Designing an antibody against Cx9C motif-containing protein 4

The target is mitochondrial Cx9C motif-containing protein 4 from Ophiocordyceps australis: MTKDSPRSDVDAQPPCHPRACAIQNCLVSNNYNEAKCQAAVRALYDCCDAFYERYGNDASTPSCPMASLLQLKMRQLNKQN

The starting antibody Fv, numbered sequentially along each chain (H: heavy, L: light, target residues unprefixed): VH: EVQLVESGGGLVQPGGSLRLSCATSGYTLNEWYLHWVRQAPGKGLEWVASIFTPVEAANYNQRFKGRFTISLDKSKRTAYLQMNSLRAEDTAVYYCASEDRDGESYWGQGTLVTVSS VL: DIQMTQSPSSLSASVGDRVTITCRASQSDDDDDDDLVHWYQQKPGKAPKVLISYASYLQSGVPSRFSGSGSGTDFTLTISSLQPEDFATYYCQHESFFSVTFGQGTKVEIK

Co-folded model of the target and the binder:
């Protein structure tokens, strides 16, 4: 597949920015129906997880919550699994 | 120290417009969300709008859709709430609040909007 | 859309009492389990102040007599020994990535 996974956007500038943009695009495309955009939120957090995995928890990007907050939000989001 | 200061409130007639400002200081790179929350006299807190700062994605309480617009000017470190077609029931104190990427929450002291003939 | 219902709407208690305020989240169409709930204190004429984040995380500078618990749809704020400065209105708030919903508030009056 030529489309990159959300995790490959750790190399974007700023890191994970395309995943944040995808949330905005999803909202616009779906008339701000938030339920249709949960996958875009998961994709951002997946990218953020990969970002901290690669660069360490002391790194930062404006597109991501800090590492400890990210883990809390991912655990809450992942209870559905 | 992070500070948020609202301004632009005042007396306005029904049908009028008003733009509120929320000046932020203390840092610019740690912002995550900015919200407008209002409180009518003697009533509870009501969410008005939010902006997700990395891409300036806005969302609204549906009660205000089409009348109120949130925006952000990162170069001025200021958020705005444009309020149109104001009604008496829009009389409230309007707060701005922010959440940073560490999960810390900051609130301004509010600005009063009075909509009266 | 999630709605938050607080109980009671108001209460009156003496200094030293244990006070419990509850908040119930409605189930949304999303069936989303990111029920991120926060508790706020608001004193007359002042902006709200966050006390508890994410159901149970006590915010910096908040006295340890405040605690929070709950998950799913039922959440509780507890004040273990009410103090005169705890006269205020308390709000729960649900957060999702896209929106915010406040409960209607619980007014705590101290004798």
């Amino acid at each position: 597949m030529t489309k990159d996974s959300p995790r490959s956007d750790v190399d974007a500038q700023p890191p994970c920015h395309p995943r944040a943009c995808a949330i905005q695009n999803c909202l616009v495309s779906n008339n701000y129906n938030e339920a249709k955009c949960q996958a875009a939120v998961r994709a951002l957090y997946d990218c953020c997880d990969a970002f901290y995995e690669r660069y360490g928890n002391d790194a930062s990007t404006p597109s991501c919550p800090m590492a400890s907050l990210l883990q809390l939000k991912m655990r809450q989001l992942n209870k559905q699994n | 120290e992070v500070q948020l200061v609202e301004s632009g409130g005042g007396l306005v007639q029904p049908g009028g417009s008003l733009r509120l400002s929320c000046a932020t200081s203390g840092y610019t790179l740690n912002e995550w969300y900015l919200h407008w929350v209002r409180q009518a006299p003697g009533k509870g807190l009501e969410w008005v709008a939010s902006i997700f700062t990395p891409v300036e994605a806005a969302n609204y309480n549906q009660r205000f859709k089409g009348r109120f617009t949130i925006s952000l000017d990162k170069s001025k470190r200021t958020a705005y709430l444009q309020m149109n077609s104001l009604r008496a029931e829009d009389t409230a104190v309007y707060y701005c609040a922010s959440e940073d990427r560490d999960g810390e929450s900051y609130w301004g002291q509010g600005t009063l909007v009075t909509v009266s003939s | 859309d999630i709605q938050m219902t607080q109980s009671p709407s108001s209460l009156s208690a003496s200094v030293g009492d244990r006070v419990t305020i509850t908040c119930r989240a409605s189930q949304s169409d999303d069936d989303d389990d990111d029920d991120l709930v926060h508790w706020y204190q608001q004193k007359p004429g002042k902006a709200p102040k966050v006390l508890i984040s994410y159901a149970s995380y006590l915010q910096s500078g908040v006295p340890s007599r405040f605690s929070g618990s709950g998950s799913g749809t039922d959440f509780t704020l507890t004040i273990s020994s009410l103090q005169p400065e705890d006269f205020a209105t308390y709000y729960c708030q649900h957060e999702s990535f896209f929106s915010v919903t406040f409960g209607q508030g619980t007014k705590v009056e101290i004798k």

All structures and changes in binding described here are computed predictions, not measurements.

1. What happens if L:Leu36 and L:Phe97 both change to Ser? Prediction: The pair is predicted to strongly destabilize the complex. In the starting design, L:Leu36 in CDR-L1 rests against Gln76, and L:Phe97 in CDR-L3 covers a hydrophobic patch of Ile23, Val41, Leu44 and Tyr45. The variant cannot be placed reliably on the target. Serine is probably too small and polar to replace this packing, though either mutation could be responsible.

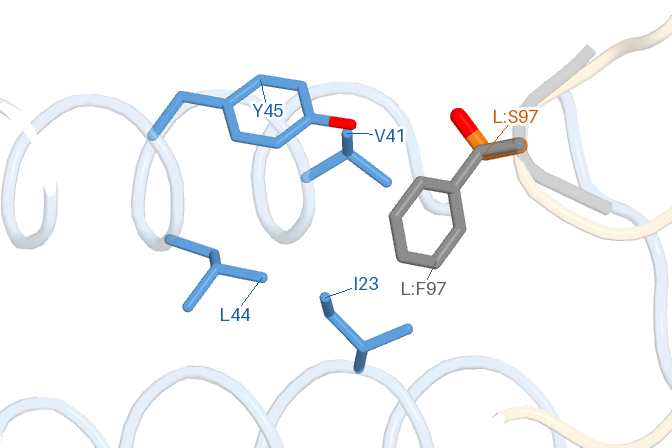
L:Phe97 to Ser beside Ile23, Val41, Leu44 and Tyr45, with the old side chain gray, the new one orange and target residues blue. In every panel, a dashed line is a polar contact in that particular model; the text follows the consensus of the predictions, so the two can differ.

2. What about L:Phe97 to Val, together with H:Glu99 to Tyr? Prediction: This is computed to be highly unfavorable, so the starting design stays. No dependable binding arrangement emerges. Valine is hydrophobic but may lack the reach of the phenyl ring. In CDR-H3, H:Glu99 grazes Leu69 and Lys73, and tyrosine replaces an acid near that lysine with a bulky neutral ring, which may also matter.

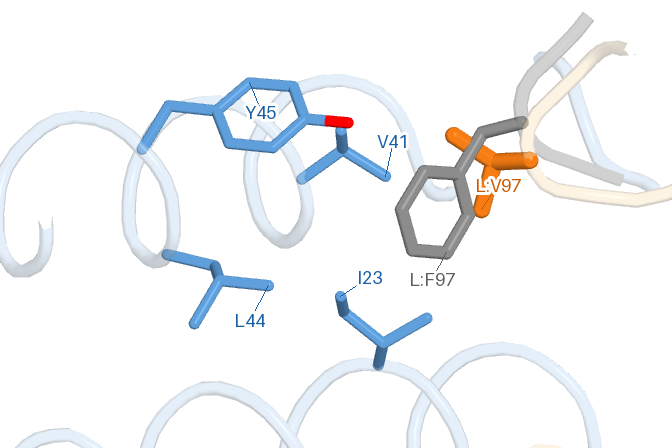
L:Phe97 to Val, with the target's Ile23, Val41, Leu44 and Tyr45.

3. How does the design respond to H:Trp32 to Tyr and L:Asp30 to Ser? Prediction: The pair is predicted to stabilize the complex greatly, and this variant becomes the best design so far. In CDR-H1, tyrosine keeps tryptophan's packing against the target loop of Ser63, Cys64 and Pro65 and adds a hydrogen bond to the Ser63 backbone. Neither residue at light-chain position 30 makes a lasting contact. The new bond is a plausible explanation, but the two mutations are not tested separately.

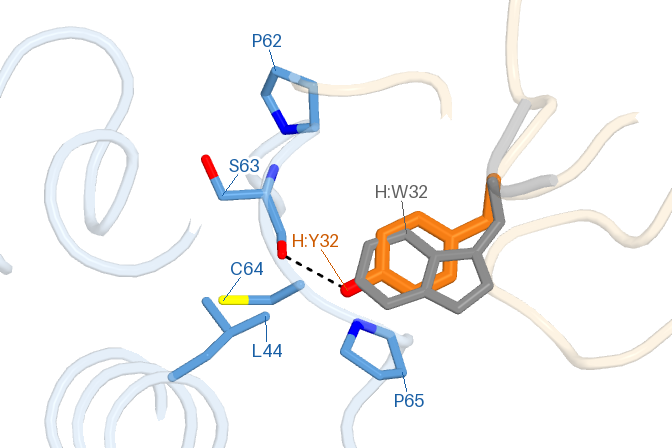
H:Trp32 to Tyr, with the target's Leu44, Pro62, Ser63, Cys64 and Pro65.

4. What comes of lengthening two acids, H:Asp102 to Glu and L:Asp34 to Glu? Prediction: The combination is predicted to be very damaging and is dropped. H:Glu102 in CDR-H3 still lies against Met66. L:Glu34 in CDR-L1 forms a salt bridge with Lys79, where aspartate had no stable partner. Elsewhere, L:Asp31 meets Gln80 and H:Arg101 leaves Pro65. These contacts do not readily explain so large a loss, and they show that a new salt bridge does not guarantee a gain.

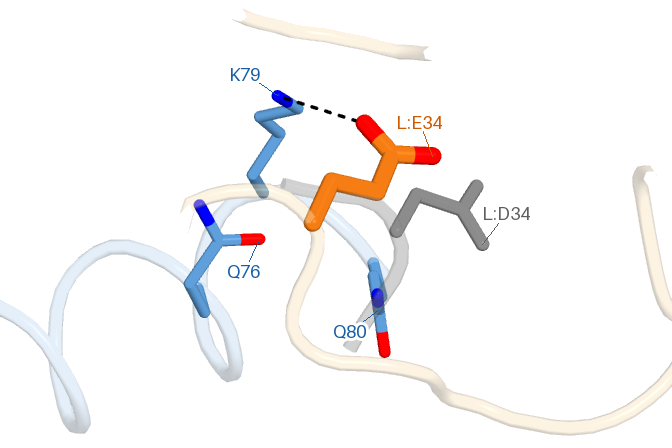
L:Asp34 to Glu, with the target's Gln76, Lys79 and Gln80.

5. What does a charge reversal, L:Asp33 to Lys, do? Prediction: It is computed to be strongly unfavorable and is not kept. Neither side chain holds a contact from this CDR-L1 position. The differences lie elsewhere: H:Arg101 loses its packing with Cys64 and L:Phe97 with Tyr45, while H:Pro54 reaches Pro62. The effect may be indirect, depending on how this particular design sits on the target.

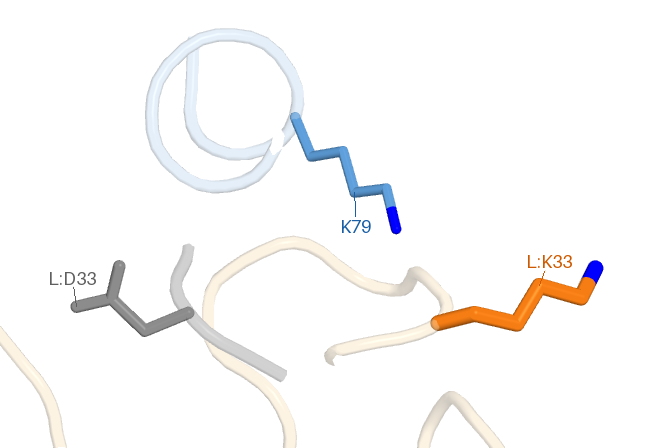
L:Asp33 to Lys near the target's Lys79, with the old binder laid onto the new pose.

6. How does L:Ser96 to Glu in CDR-L3 fare? Prediction: It is predicted to be advantageous and joins the best design so far. Serine has no persistent contact, and glutamate sits near the like charge of Glu34, so local chemistry does not explain the gain. However, H:Phe52 now meets Ala20, H:Pro54 meets Pro62 and H:Asn59 meets the target's Tyr32, while L:Phe98 releases Cys37 and Val41. A shift that seats CDR-H2 more closely may outweigh the repulsion.

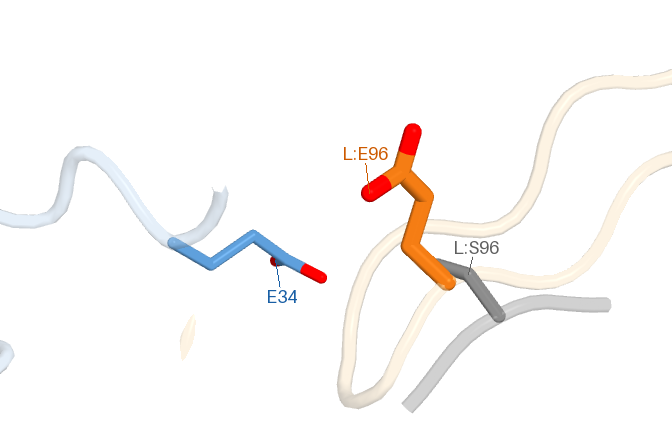
L:Ser96 to Glu, with the target's Glu34.

7. What follows from L:Asp32 to Gly with L:Asp34 to Glu? Prediction: The pair is predicted to destabilize the complex and is set aside. In the best design so far, L:Asp32 lies against Gln80, and L:Asp34 brushes Gln76 and Gln80. Neither replacement maintains a contact, suggesting that CDR-L1 loosens its hold near the target's C-terminus.

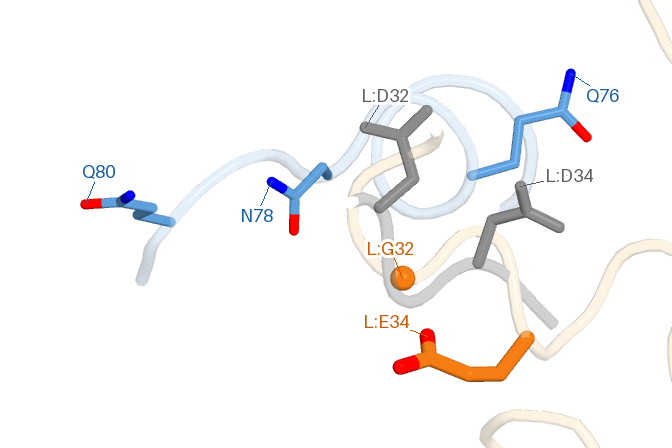
L:Asp34 to Glu and L:Asp32 to Gly, with the target's Gln76, Asn78 and Gln80.

8. And L:Asp34 to Glu alone? Prediction: This is also computed to be unfavorable, so aspartate stays. The faint contacts with Gln76 and Gln80 again disappear. Because the charge is unchanged, the extra methylene group probably fits this loop less well. This mutation could be enough to account for the previous result.

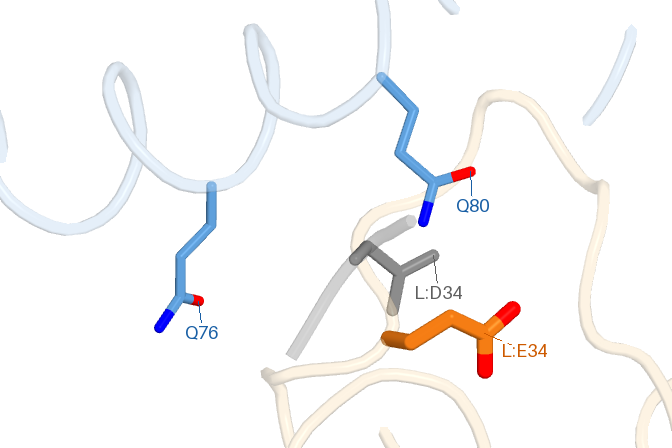
L:Asp34 to Glu, with the target's Gln76 and Gln80.

9. What is the effect of H:Pro54 to Ala and L:Phe98 to Leu? Prediction: They are predicted to be tolerated, with no clear change, and are not adopted. In CDR-H2, proline's packing with Pro62 and Ser63 fades to glancing contacts. In CDR-L3, leucine keeps the backbone hydrogen bond to Glu34 but gives up the ring's packing with Ile23, Leu27 and Glu34. New contacts may compensate: L:Asp35 with Gln76, L:Tyr54 with Lys73 and L:Glu96 with Glu34.

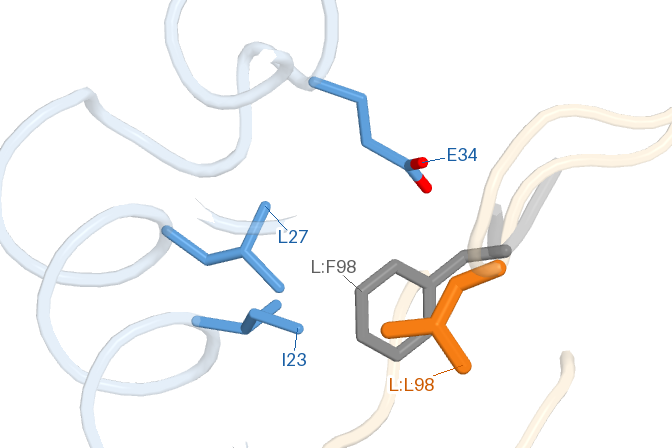
L:Phe98 to Leu, with the target's Ile23, Leu27 and Glu34.

10. What happens with H:Glu104 to Val in CDR-H3? Prediction: The mutation is predicted to be severely damaging and is discarded. The glutamate has no regular partner on the target, yet the variant has no trustworthy placement. Direct contacts cannot explain this. Perhaps glutamate supports the shape of CDR-H3 in a way that a branched, nonpolar side chain cannot.

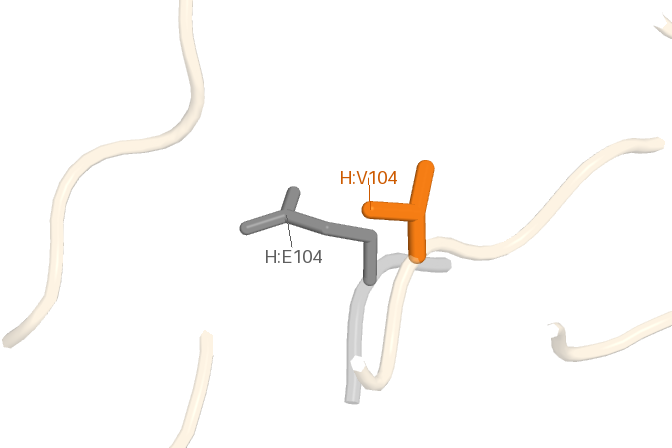
H:Glu104 to Val, with no target residue close enough to be drawn.

11. How do L:Tyr54 to Trp and L:Tyr57 to Asn, both in CDR-L2, fare? Prediction: Together they are computed to be highly unfavorable, and both tyrosines stay. L:Tyr54 lies along a target helix at Leu69, Leu72 and Gln76 and hydrogen bonds to Lys73, whereas tryptophan keeps only the leucines. L:Tyr57 leans on Leu72, which asparagine hardly reaches. H:Asn59 also loses the target's Tyr32. Tyrosine's ring and hydroxyl seem to suit this partly hydrophobic, partly polar surface.

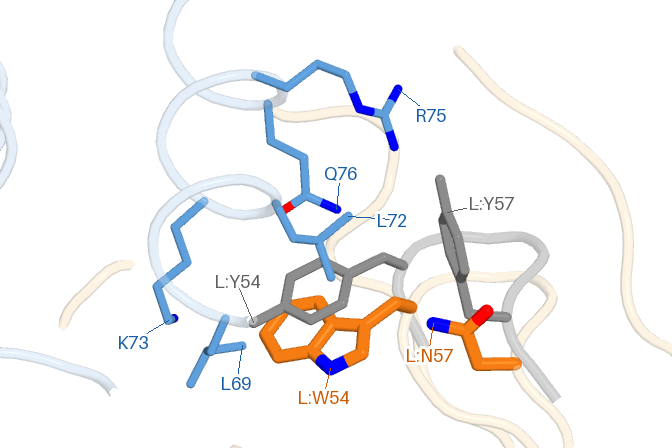
L:Tyr54 to Trp and L:Tyr57 to Asn, with the target's Leu69, Leu72, Lys73, Arg75 and Gln76.

12. What if H:Tyr32 returns to Trp while H:Glu99 changes to Gln? Prediction: The variant is predicted to destabilize the complex greatly and is rejected. Tryptophan keeps Cys64 and Pro65 and reaches Tyr45, but loses both the packing and the hydrogen bond at Ser63. H:Glu99 by now forms a salt bridge with Lys73, which neutral glutamine cannot retain. Either loss, or both, could explain the outcome.

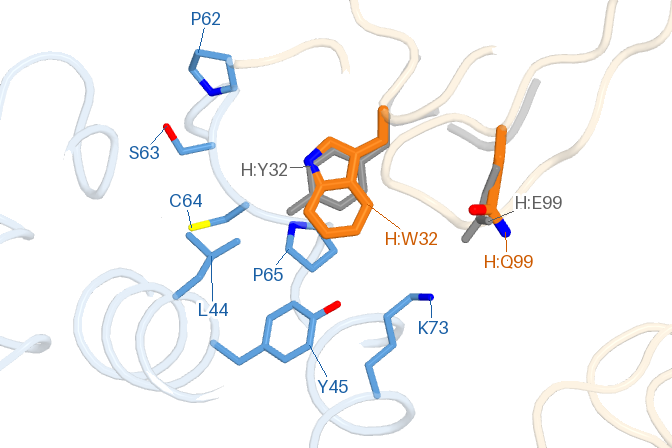
H:Tyr32 to Trp and H:Glu99 to Gln, with target residues including Tyr45, Ser63, Cys64, Pro65 and Lys73.

13. What results from H:Asp102 to Glu with L:Phe98 to Gln? Prediction: The pair is predicted to be very damaging and is not carried forward. H:Glu102 keeps Met66. Glutamine preserves the backbone hydrogen bond to Glu34 but not the packing with Ile23, Leu27 and Glu34. Leucine loses the same packing in variant 9, so that alone seems insufficient. Here H:Tyr32 also separates from Ser63 and Cys64, which may cost more than CDR-H2 gains through new contacts with His17, Gln24 and Ser63.

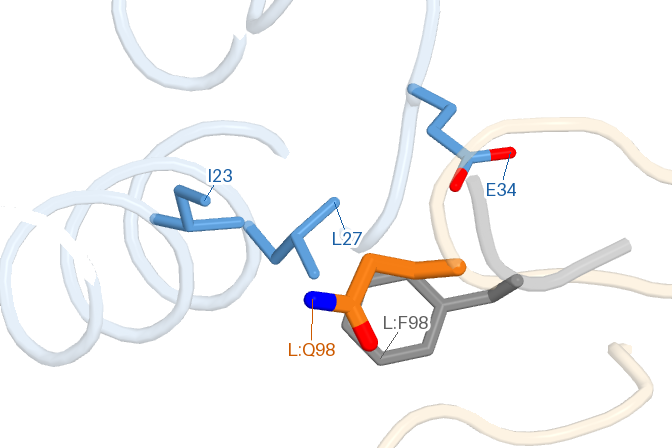
L:Phe98 to Gln, with the target's Ile23, Leu27 and Glu34.

14. What does L:Asp33 to Lys do now that L:Glu96 is present? Prediction: It is computed to be roughly neutral, and aspartate is retained. Both side chains skim Lys79 and Gln80, and lysine also brushes Gln76. L:Tyr54 trades its hydrogen bond to Lys73 for packing. The contrast with variant 5 suggests that a mutation's cost can depend on the rest of the design.

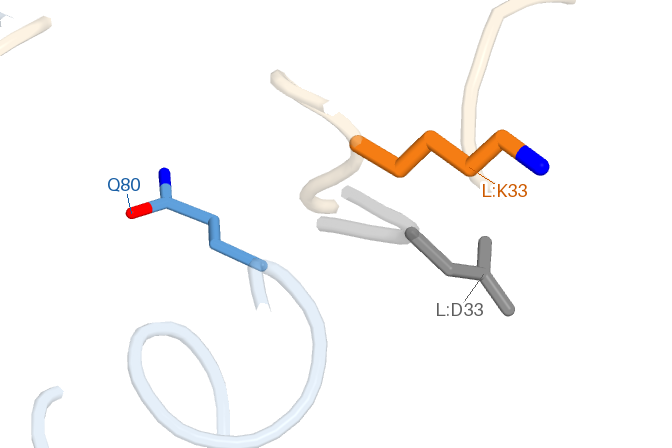
L:Asp33 to Lys, with the target's Gln80.

15. What about H:Phe52 to Leu in CDR-H2? Prediction: It is predicted to destabilize the complex, so phenylalanine stays. The ring rests on Ala20, a contact that leucine does not sustain. H:Ala58 gains a backbone hydrogen bond to Gln24 and H:Asn59 moves from the target's Tyr32 to Leu27, while H:Pro54 loses Ser63 and L:Tyr54 its bond to Lys73. Reaching the small alanine may take a larger side chain.

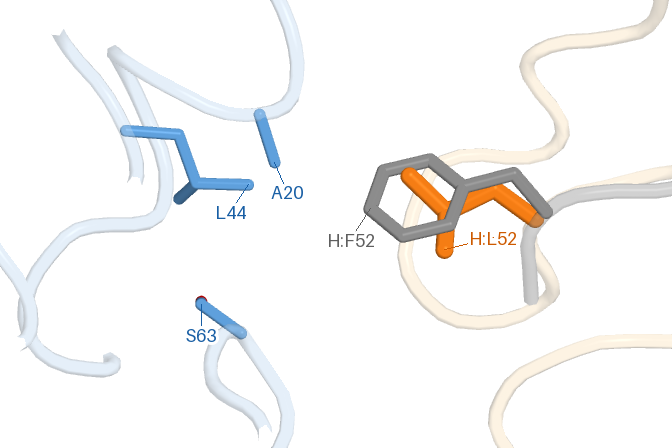
H:Phe52 to Leu, with the target's Ala20, Leu44 and Ser63.

16. How does a nonpolar replacement, H:Asp102 to Val, perform? Prediction: It is computed to be unfavorable and is dropped. Valine might seem a natural partner for Met66, but aspartate already touches that residue and valine adds no other. H:Asn59 also loses its hydrogen bond to Glu34.

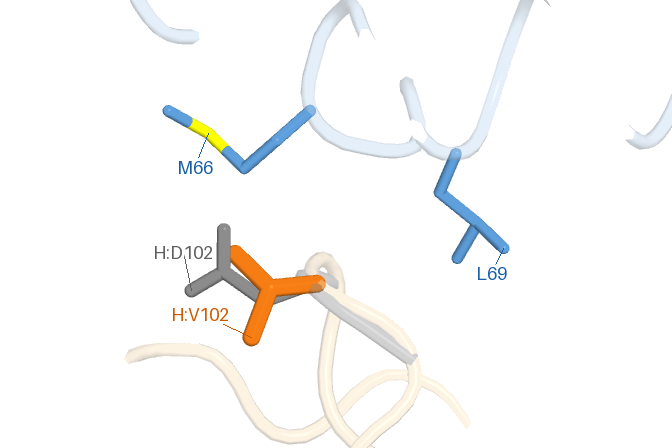
H:Asp102 to Val, with the target's Met66 and Leu69.

17. And the larger H:Asp102 to Ile? Prediction: This too is predicted to be damaging, and aspartate remains. Packing with Met66 persists, so the contacts offer no explanation. Since both variants containing H:Glu102 also lose ground, albeit alongside other mutations, a short polar side chain may best suit this part of CDR-H3.

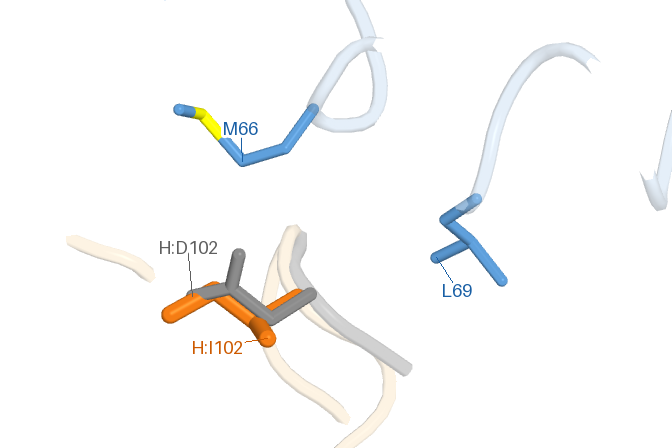
H:Asp102 to Ile, with the target's Met66 and Leu69.

The best design overall is variant 6, which carries H:Trp32 to Tyr, L:Asp30 to Ser and L:Ser96 to Glu. It has a confidently modelled interface and is predicted to be far more favorable than the start.

Its sequence: VH: EVQLVESGGGLVQPGGSLRLSCATSGYTLNEYYLHWVRQAPGKGLEWVASIFTPVEAANYNQRFKGRFTISLDKSKRTAYLQMNSLRAEDTAVYYCASEDRDGESYWGQGTLVTVSS VL: DIQMTQSPSSLSASVGDRVTITCRASQSDSDDDDDLVHWYQQKPGKAPKVLISYASYLQSGVPSRFSGSGSGTDFTLTISSLQPEDFATYYCQHEEFFSVTFGQGTKVEIK

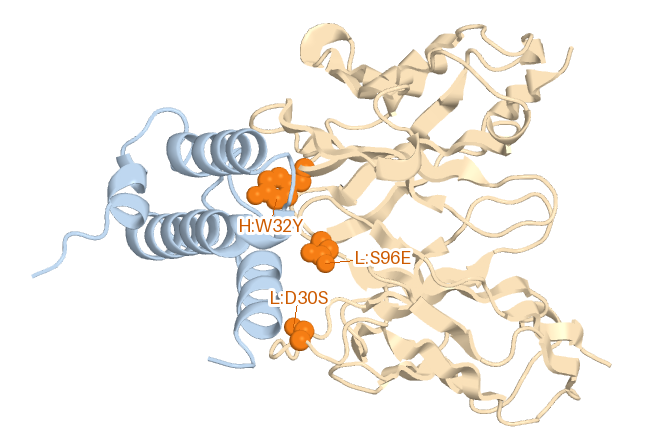
The whole final complex, with the target pale blue, the binder pale orange and the side chains that differ from the start as orange spheres.

The predictions favor a binder that holds the target loop from Thr61 to Met66 through both packing and hydrogen bonds to its backbone, supplied by H:Tyr32 and H:Arg101, with the short H:Asp102 against Met66. On the helices they favor aromatic rings: L:Phe97 at Ile23 and Val41, H:Phe52 at Ala20, and L:Tyr54 and L:Tyr57 around Leu72. Acids meet the target's lysines, with H:Glu99 and L:Glu95 at Lys73 and L:Asp35 at Lys79, while L:Glu96 appears to help indirectly. Several of these preferences rest only on paired mutations or modelled contacts.

The predictions argue against shrinking L:Phe97 or H:Phe52, lengthening L:Asp34, and putting branched hydrophobic residues in place of H:Asp102 or H:Glu104. Variants that replace H:Glu99, or exchange H:Tyr32 or L:Tyr54 for tryptophan, also fare poorly, though each carries a second mutation. There is more latitude at H:Pro54 and L:Phe98, where alanine and leucine together are predicted to be tolerated.